Client: The target is a DUF3575 domain-containing protein from Cytophagales, possibly a single domain of it: MKKALLSLAVLAASATAASAQSSNAFKANIFSPLVKTGSFFYERKVSETSSAQLGFAFTSWTPGDSKLSGIILTPEYRFYLSGTSMNGFYVGPYLRFQSMSLSTTYEDYDYVTDTTVEREAKGRLTTFGAGVAVGRQWMFKDRITIDPYLGLGYNGGSAKAEDGSNEDQLDAGTFSGFGLRPGFTVGIAF

The starting design is a 90-residue minibinder: DHDDDGGGMSSFMAFMFELEVMAAEHMKNQAIDLLRMRAMRYLRKSEEKEKKLRKEGKLKVAEKHKKEYKINFKKFMARIDRGEEMMFVV

Predicted complex (target, then binder):
Amino acid sequence: MKKALLSLAVLAASATAASAQSSNAFKANIFSPLVKTGSFFYERKVSETSSAQLGFAFTSWTPGDSKLSGIILTPEYRFYLSGTSMNGFYVGPYLRFQSMSLSTTYEDYDYVTDTTVEREAKGRLTTFGAGVAVGRQWMFKDRITIDPYLGLGYNGGSAKAEDGSNEDQLDAGTFSGFGLRPGFTVGIAF
Amino acid sequence: DHDDDGGGMSSFMAFMFELEVMAAEHMKNQAIDLLRMRAMRYLRKSEEKEKKLRKEGKLKVAEKHKKEYKINFKKFMARIDRGEEMMFVV
Repeated sequence: MKKALLSLAVLAASATAASAQSSNAFKANIFSPLVKTGSFFYERKVSETSSAQLGFAFTSWTPGDSKLSGIILTPEYRFYLSGTSMNGFYVGPYLRFQSMSLSTTYEDYDYVTDTTVEREAKGRLTTFGAGVAVGRQWMFKDRITIDPYLGLGYNGGSAKAEDGSNEDQLDAGTFSGFGLRPGFTVGIAF
Repeated sequence: DHDDDGGGMSSFMAFMFELEVMAAEHMKNQAIDLLRMRAMRYLRKSEEKEKKLRKEGKLKVAEKHKKEYKINFKKFMARIDRGEEMMFVV
């Protein structure tokens, strides 16, 4: 077992050295923490001029009496226009899945029991979208990445308002619209 | 990428940060709007319940109910507004 694992590690290291030393990157958006969001990316070389990336973002914040939480998944395929994968200008079509909720508490008077109970009101936005990002990734010493980008996409989905009552769900209908997807990431290639 | 001074990179990073804030604010506004719609549904459902009580001749109960849901709706909207204000302080 250990000899097989060591042999696989040697083969992987040898293949990486032969093909450009680094074909993977783990990246983080350096600005998203300031808006209470953790945003991370894994990029993998697919060909000499292309890569695939998966973005994962999450928000968890309790402003005042409210609770904001959500996740975003963003698969992207990048075409590097310079002819070198993971280095240079690129165009990246992407898909975007988002689930965001915001909740707060409110008081509701029950005239049957003459009591007031505290309830949670929740709004949930679930969207699916697609777009195109353009950007430029720098790779320093085959190890450090810097990757500013700007995407433009079209998102659609459902918006629902919920509380603790069954069948008392407000269907806000479908939302659709254009949105910007900016980002500025720093990462480690390997 | 040969900017002649550090001012160009600093301005670019500030611009990218402002874009990030704007995108985050847009998303937060959508979620807040859903909460406001939920508050309006609470108000509408409470008004329907008041009308039912009045039709049943339960006028004192209806008046107490009306007084309470109006107060609770104002508190509900105020909580939403406070959350919104805190979300957009940078």

How does it sit?

Consultant: Two helices lie across a surface made mostly of strands. The first runs from a hydrophobic patch around target Phe31 and Phe184, past Leu102, to Tyr111. The second returns along target Tyr109, Glu107 and Thr105 toward Pro63. All structures and outcomes here are computed predictions, with no laboratory measurement behind them. Each design is compared with the template, meaning the best design so far.

Client: What happens on changing binder lysine 75 to histidine?

Consultant: Predicted affinity decreases sharply. Lys75 forms a salt bridge with target Glu107, whereas histidine finds no lasting partner, probably because it is shorter and mostly uncharged. Binder Met27 and Leu34 also lose contacts.

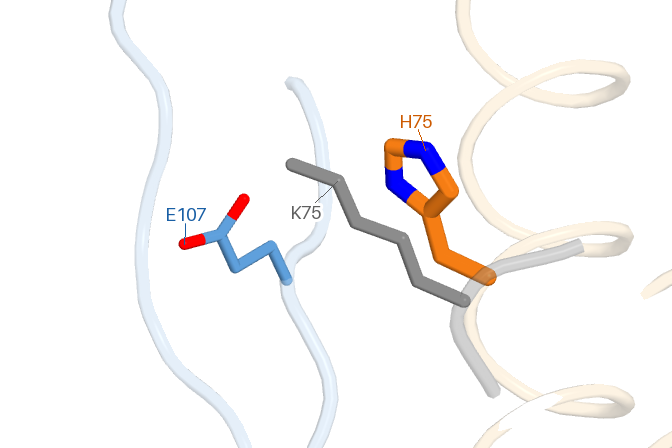
Lysine 75 to histidine beside target Glu107, with the old side chain gray, the new one orange and target residues blue. Throughout, dashed lines are the polar contacts of just the one model drawn; the description keeps to bonds found in a majority of the models.

Client: How about methionine 13 to tryptophan, phenylalanine 17 to methionine and lysine 28 to tyrosine?

Consultant: Predicted affinity is about level, so the template stays. Trp13 trades target Phe184 for Ile30, and Met17 still covers target Phe31 and Leu34. Tyr28 leaves target Trp61 but reaches Met100 and hydrogen-bonds to the Val35 backbone. The exchanges may balance out.

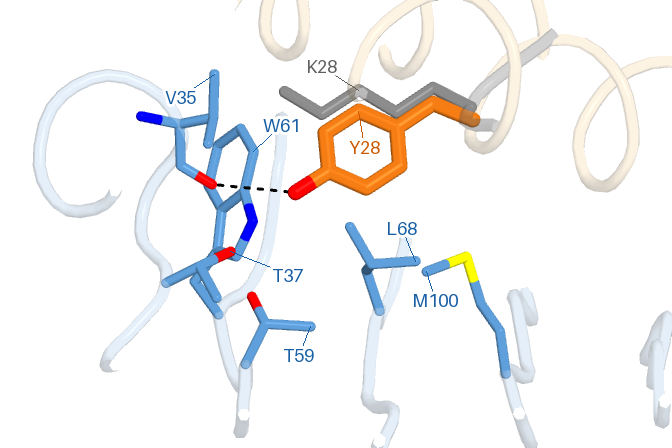
Lysine 28 to tyrosine among target Val35, Trp61, Leu68 and Met100.

Client: And leucine 19 to proline, leucine 35 to isoleucine and arginine 79 to lysine?

Consultant: This design underperforms badly in silico and cannot be placed reliably. In the template, Leu19 meets target Pro182, Leu35 meets target Leu102, and Arg79 bonds with target Thr105 and Glu118. Proline disrupting the first helix is a plausible cause, though no replacement is isolated.

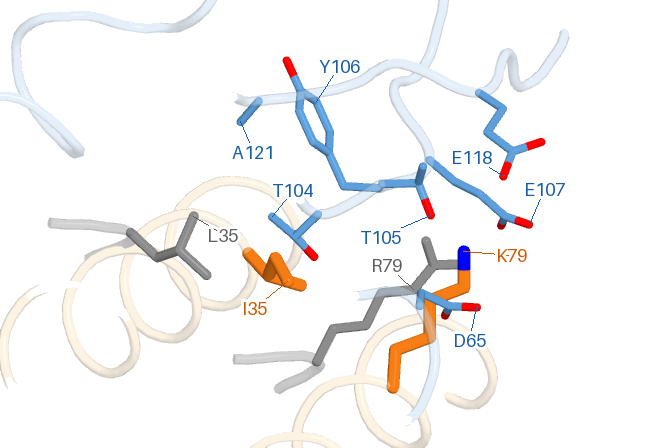
Arginine 79 to lysine and leucine 35 to isoleucine near target Thr104, Thr105 and Glu118.

Client: What of alanine 31 to valine, leucine 53 to isoleucine and phenylalanine 76 to proline?

Consultant: Together they are predicted to impair binding severely, leaving no trustworthy arrangement. The template's Ala31 touches target Leu102, its Leu53 touches Tyr111, and its Phe76 covers Thr104, Tyr106 and Ala121. Proline removes that aromatic ring and may distort the second helix, but the other replacements could contribute.

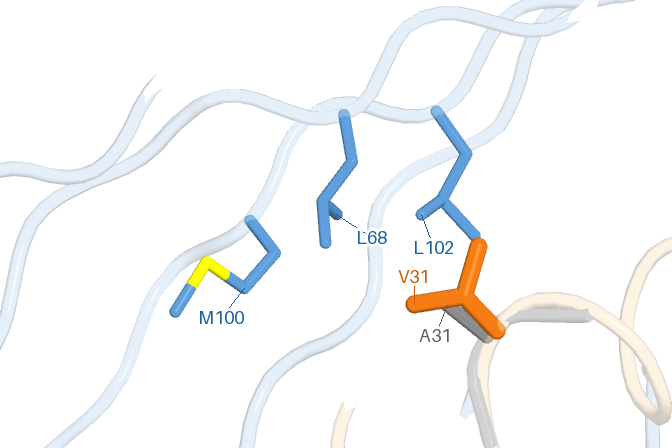
Alanine 31 to valine near target Leu68, Met100 and Leu102.

Client: What does tyrosine 42 to lysine do alone?

Consultant: It brings a large decrease in predicted affinity. Tyr42 rests against target Tyr106 and Asp108, and lysine apparently cannot stand in for the ring in this template. The new complex is too uncertain to assign contacts.

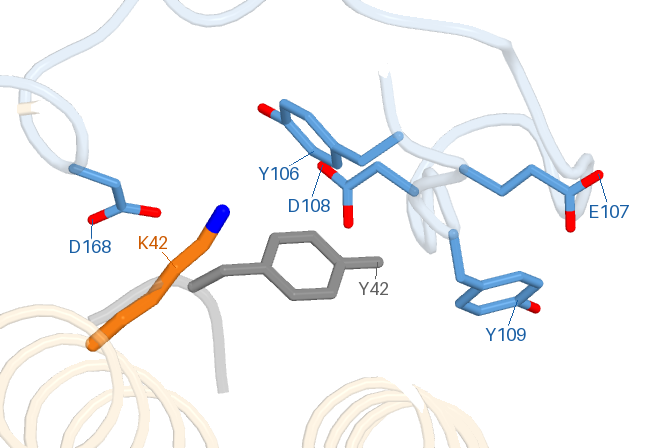
Tyrosine 42 to lysine beside target Tyr106 and Asp108.

Client: And lysine 64 to alanine?

Consultant: That underperforms by a wide margin in silico. Lys64 lies along target Tyr109 and pairs with Asp114. Alanine has neither the reach nor the charge, which may explain the loss, although this design has no dependable placement.

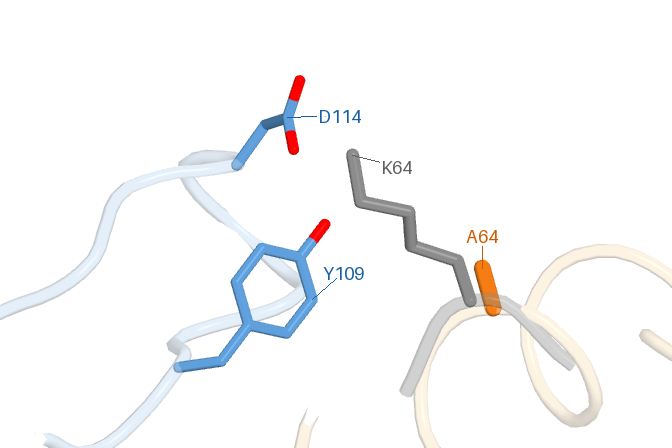
Lysine 64 to alanine, overlaid on the template's pose, near target Tyr109 and Asp114.

Client: How does arginine 38 to leucine fare?

Consultant: It outperforms the template in silico and is carried forward. Arg38 hydrogen-bonds to target Tyr106 and forms a salt bridge with Asp163. Leucine gives up both and nestles among target Ala121, Lys122, Gly123, Ala161 and Leu170. This largely nonpolar patch seems to prefer a compact hydrophobic side chain. Nearby, binder Asp33 gains contact with target Phe175, and binder Met37 with target Asp171 and Thr174.

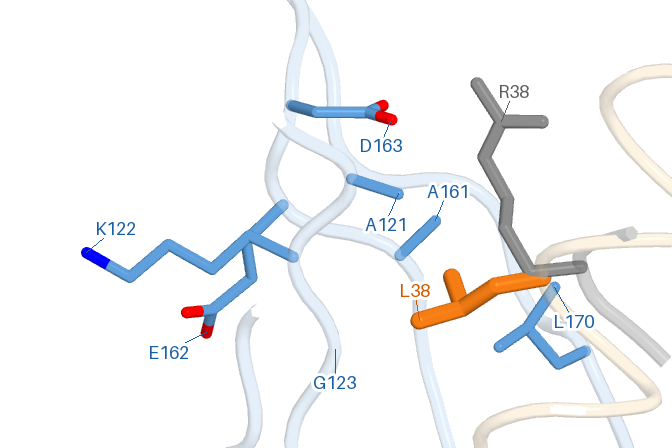
Arginine 38 to leucine among target Ala121, Gly123, Ala161, Asp163 and Leu170.

Client: On that template, what about arginine 41 to tyrosine, asparagine 72 to glutamate and phenylalanine 76 to tyrosine?

Consultant: Predicted affinity decreases. Tyr41 hydrogen-bonds to target Asp168 but forfeits arginine's salt bridges to Asp163 and Asp168. Glu72 loses a hydrogen bond to the backbone of target Glu107 and puts like charges together, while Tyr76 only grazes target Thr104 and Tyr106. Any of these could be responsible.

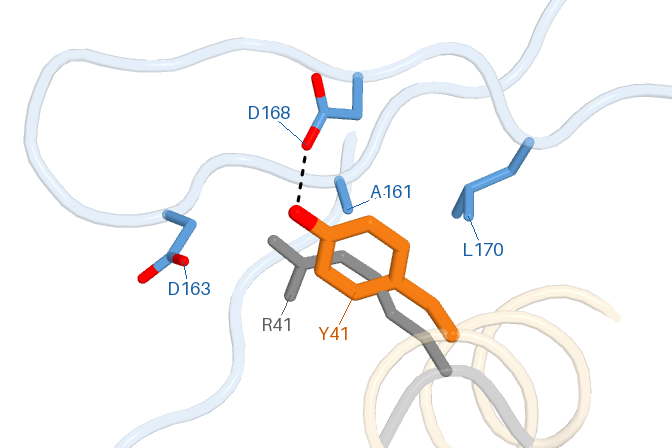
Arginine 41 to tyrosine near target Ala161, Asp163, Asp168 and Leu170.

Client: Suppose tyrosine 42 to lysine comes with asparagine 72 to tyrosine and valine 90 to phenylalanine?

Consultant: The design roughly matches the template in silico and is not kept. Lys42 loses target Asp108 but retains Tyr106 and pairs with Asp163. Tyr72 hydrogen-bonds to target Thr116, and Phe90 settles against target Leu34 and Val35. Lysine may be tolerated now because binder Arg38 no longer claims Asp163, or because the accompanying replacements compensate.

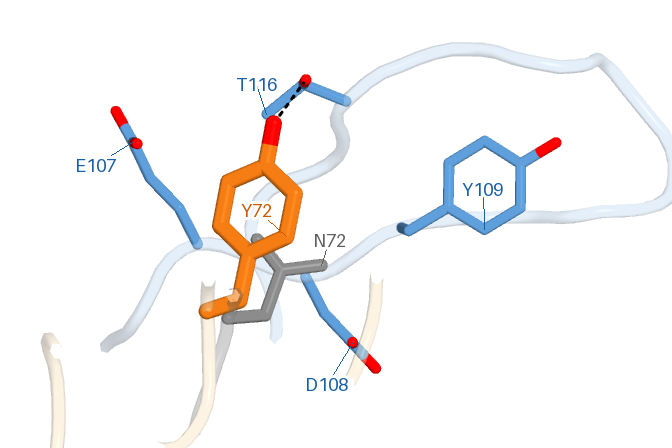
Asparagine 72 to tyrosine beside target Glu107, Asp108, Tyr109 and Thr116.

Client: What about alanine 24 to tyrosine?

Consultant: Predicted affinity hardly moves. Tyrosine keeps alanine's contact with target Val35 and adds Trp61, so there appears to be room for a ring but little reward. The template keeps alanine.

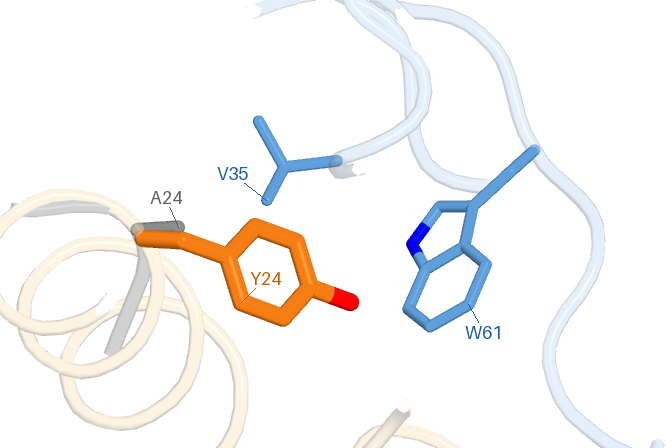
Alanine 24 to tyrosine near target Val35 and Trp61.

Client: And aspartate 33 to threonine, glycine 83 to isoleucine and phenylalanine 88 to proline?

Consultant: These are predicted to improve binding, and all three join the template. Thr33 stays against target Phe175 without placing a charge by the ring. Ile83 rests on target Pro63, which glycine scarcely reaches, and may also steady its own helix. Pro88 gives up most of phenylalanine's contact with target Trp61. The credit belongs to the set.

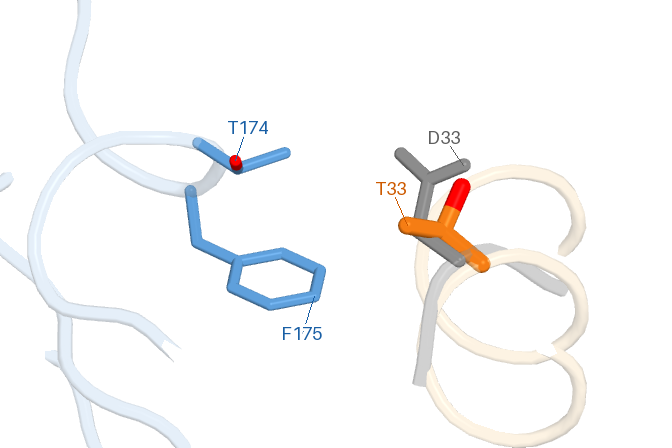
Aspartate 33 to threonine beside target Thr174 and Phe175.

Client: What follows from leucine 34 to arginine?

Consultant: Predicted affinity decreases steeply. Leu34 fits against target Leu102, Gly123 and Arg124. Arginine keeps Leu102 and gains salt bridges to target Asp168 and Asp171, but both it and binder Leu38 lose target Gly123. Close packing seems to matter more here than added charge pairs.

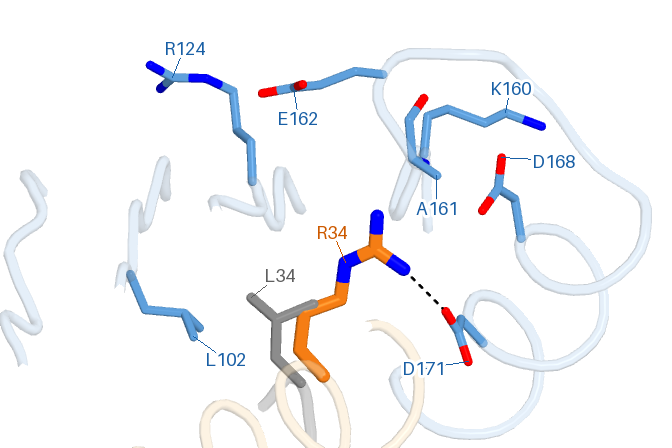
Leucine 34 to arginine among target Leu102, Arg124, Asp168 and Asp171.

Client: How about histidine 65 to tryptophan?

Consultant: No real change in binding is predicted. Tryptophan leans on target Tyr109 and Tyr111, which histidine only brushes. The contacts do not explain why that brings no benefit, and His65 stays.

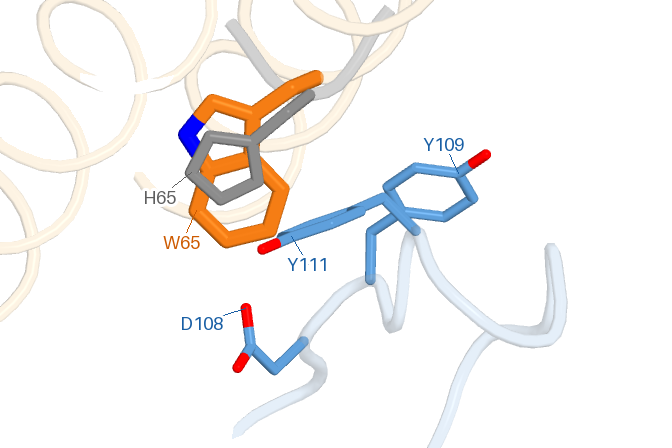
Histidine 65 to tryptophan near target Tyr109 and Tyr111.

Client: What about phenylalanine 17 to leucine, glutamate 20 to glutamine and methionine 86 to glutamate?

Consultant: The design performs much like the template in silico and is set aside. Leu17 holds target Phe31 but loses target Leu34, and Glu86 lets go of target Pro63. Gln20 preserves the hydrogen bond to target Asn29, suggesting that this bond needs no charge.

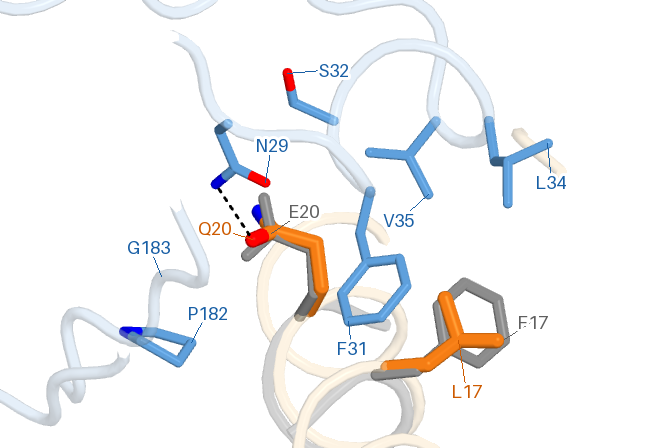
Glutamate 20 to glutamine and phenylalanine 17 to leucine near target Asn29, Phe31 and Leu34.

Client: And lysine 45 to asparagine?

Consultant: Predicted affinity is essentially unchanged, as is the template. The salt bridge to target Asp168 disappears with nothing in its place. It may be dispensable because binder Arg41 also pairs with that aspartate.

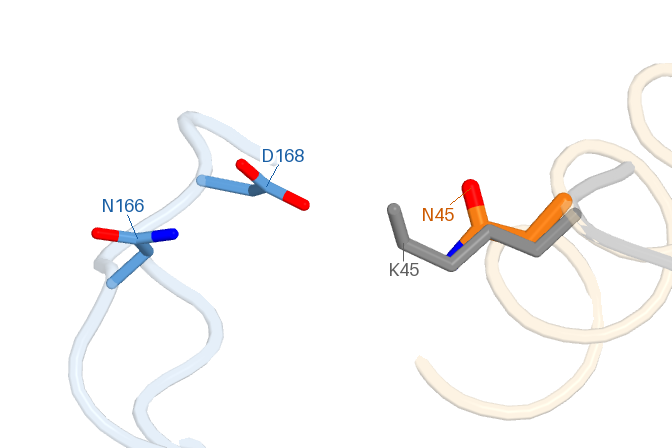
Lysine 45 to asparagine beside target Asn166 and Asp168.

Client: How do leucine 34 to aspartate, tyrosine 42 to isoleucine and leucine 53 to isoleucine fare?

Consultant: They are predicted to impair binding heavily. Asp34 hydrogen-bonds to the backbone of target Arg124 but leaves Leu102. Ile42 keeps target Tyr106 and loses Asp108, while Ile53 still meets target Tyr111. A penalty for charge at binder position 34 would fit the arginine result too, although this design cannot separate the causes.

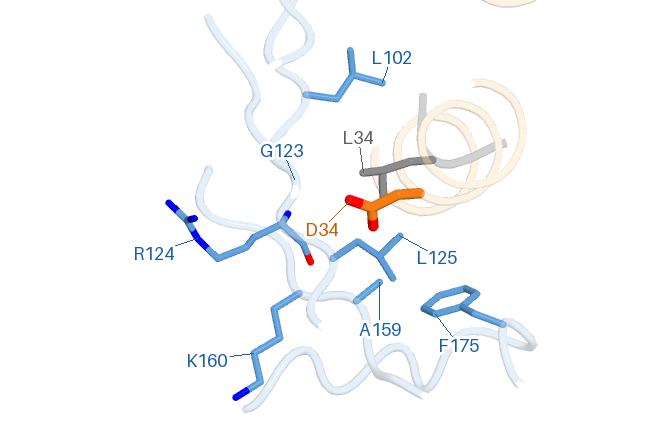
Leucine 34 to aspartate among target Leu102, Gly123, Arg124 and Ala159.

Client: What of methionine 13 to leucine, alanine 14 to serine and proline 88 to serine?

Consultant: In silico it is about a tie, so none is adopted. Leu13 retains target Phe184 but not Phe31. Ser14, like alanine, has no regular partner, and Ser88 skims target Trp61 just as proline does.

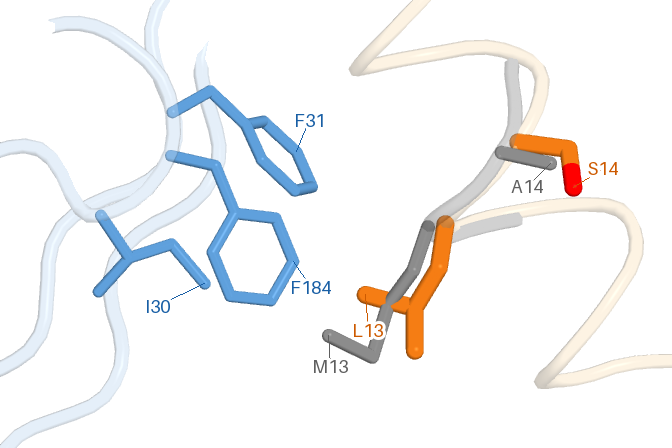
Methionine 13 to leucine and alanine 14 to serine near target Ile30, Phe31 and Phe184.

Client: And isoleucine 83 to valine?

Consultant: Predicted affinity holds about steady, and Ile83 remains. Valine also sits against target Pro63, so the smaller branched side chain appears sufficient.

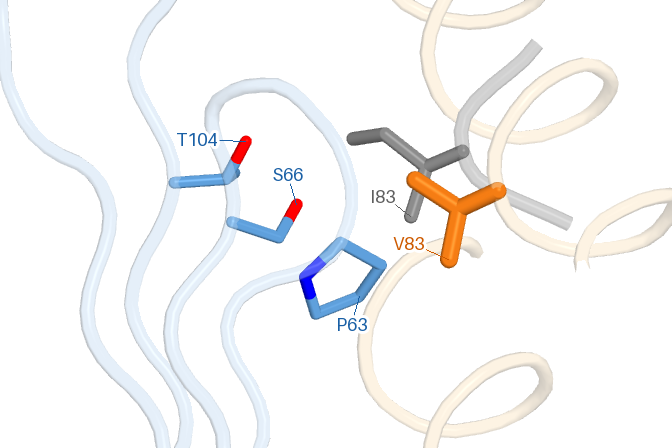
Isoleucine 83 to valine near target Pro63, Ser66 and Thr104.

Client: Which design is best overall?

Consultant: The one combining arginine 38 to leucine, aspartate 33 to threonine, glycine 83 to isoleucine and phenylalanine 88 to proline. It far outperforms the start in silico, with a confidently predicted interface: DHDDDGGGMSSFMAFMFELEVMAAEHMKNQAITLLRMLAMRYLRKSEEKEKKLRKEGKLKVAEKHKKEYKINFKKFMARIDRIEEMMPVV

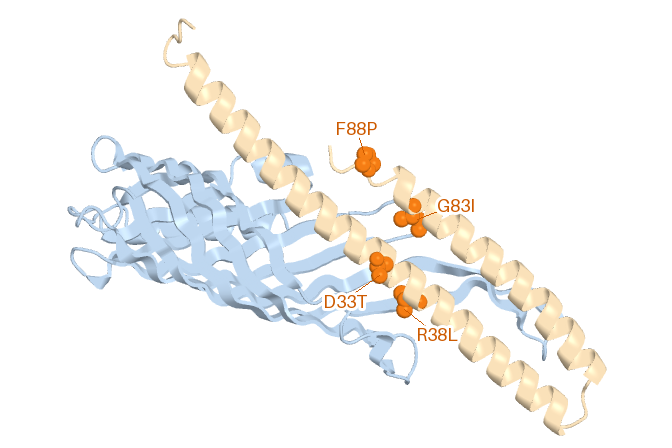
The whole final complex, with the target pale blue, the binder pale orange and side chains that differ from the start as orange spheres.

Client: So what does this target want from a binder?

Consultant: The predictions favor compact hydrophobic side chains at binder positions 34 and 38, facing the patch around target Leu102, Gly123 and Leu170. Around that center they favor positive charges, with Lys64 opposite target Asp114, Lys75 opposite target Glu107 and, less certainly, Arg41 opposite target Asp163 and Asp168. Binder Tyr42 and Phe76 are the safer choices beside target Tyr106, though position 42 depends on context. An uncharged residue at 33 and a branched nonpolar one at 83 are favored as part of a set.

Binder Phe12, Met13, Met16 and Phe17 cover the patch around target Phe31 and Phe184, where positions 13 and 17 accept other hydrophobic residues in combination. Extra aromatic bulk at binder positions 24 or 65 earns nothing evident. The predictions argue against charge at 34, against removing Lys64 or Lys75, and probably against proline within either helix.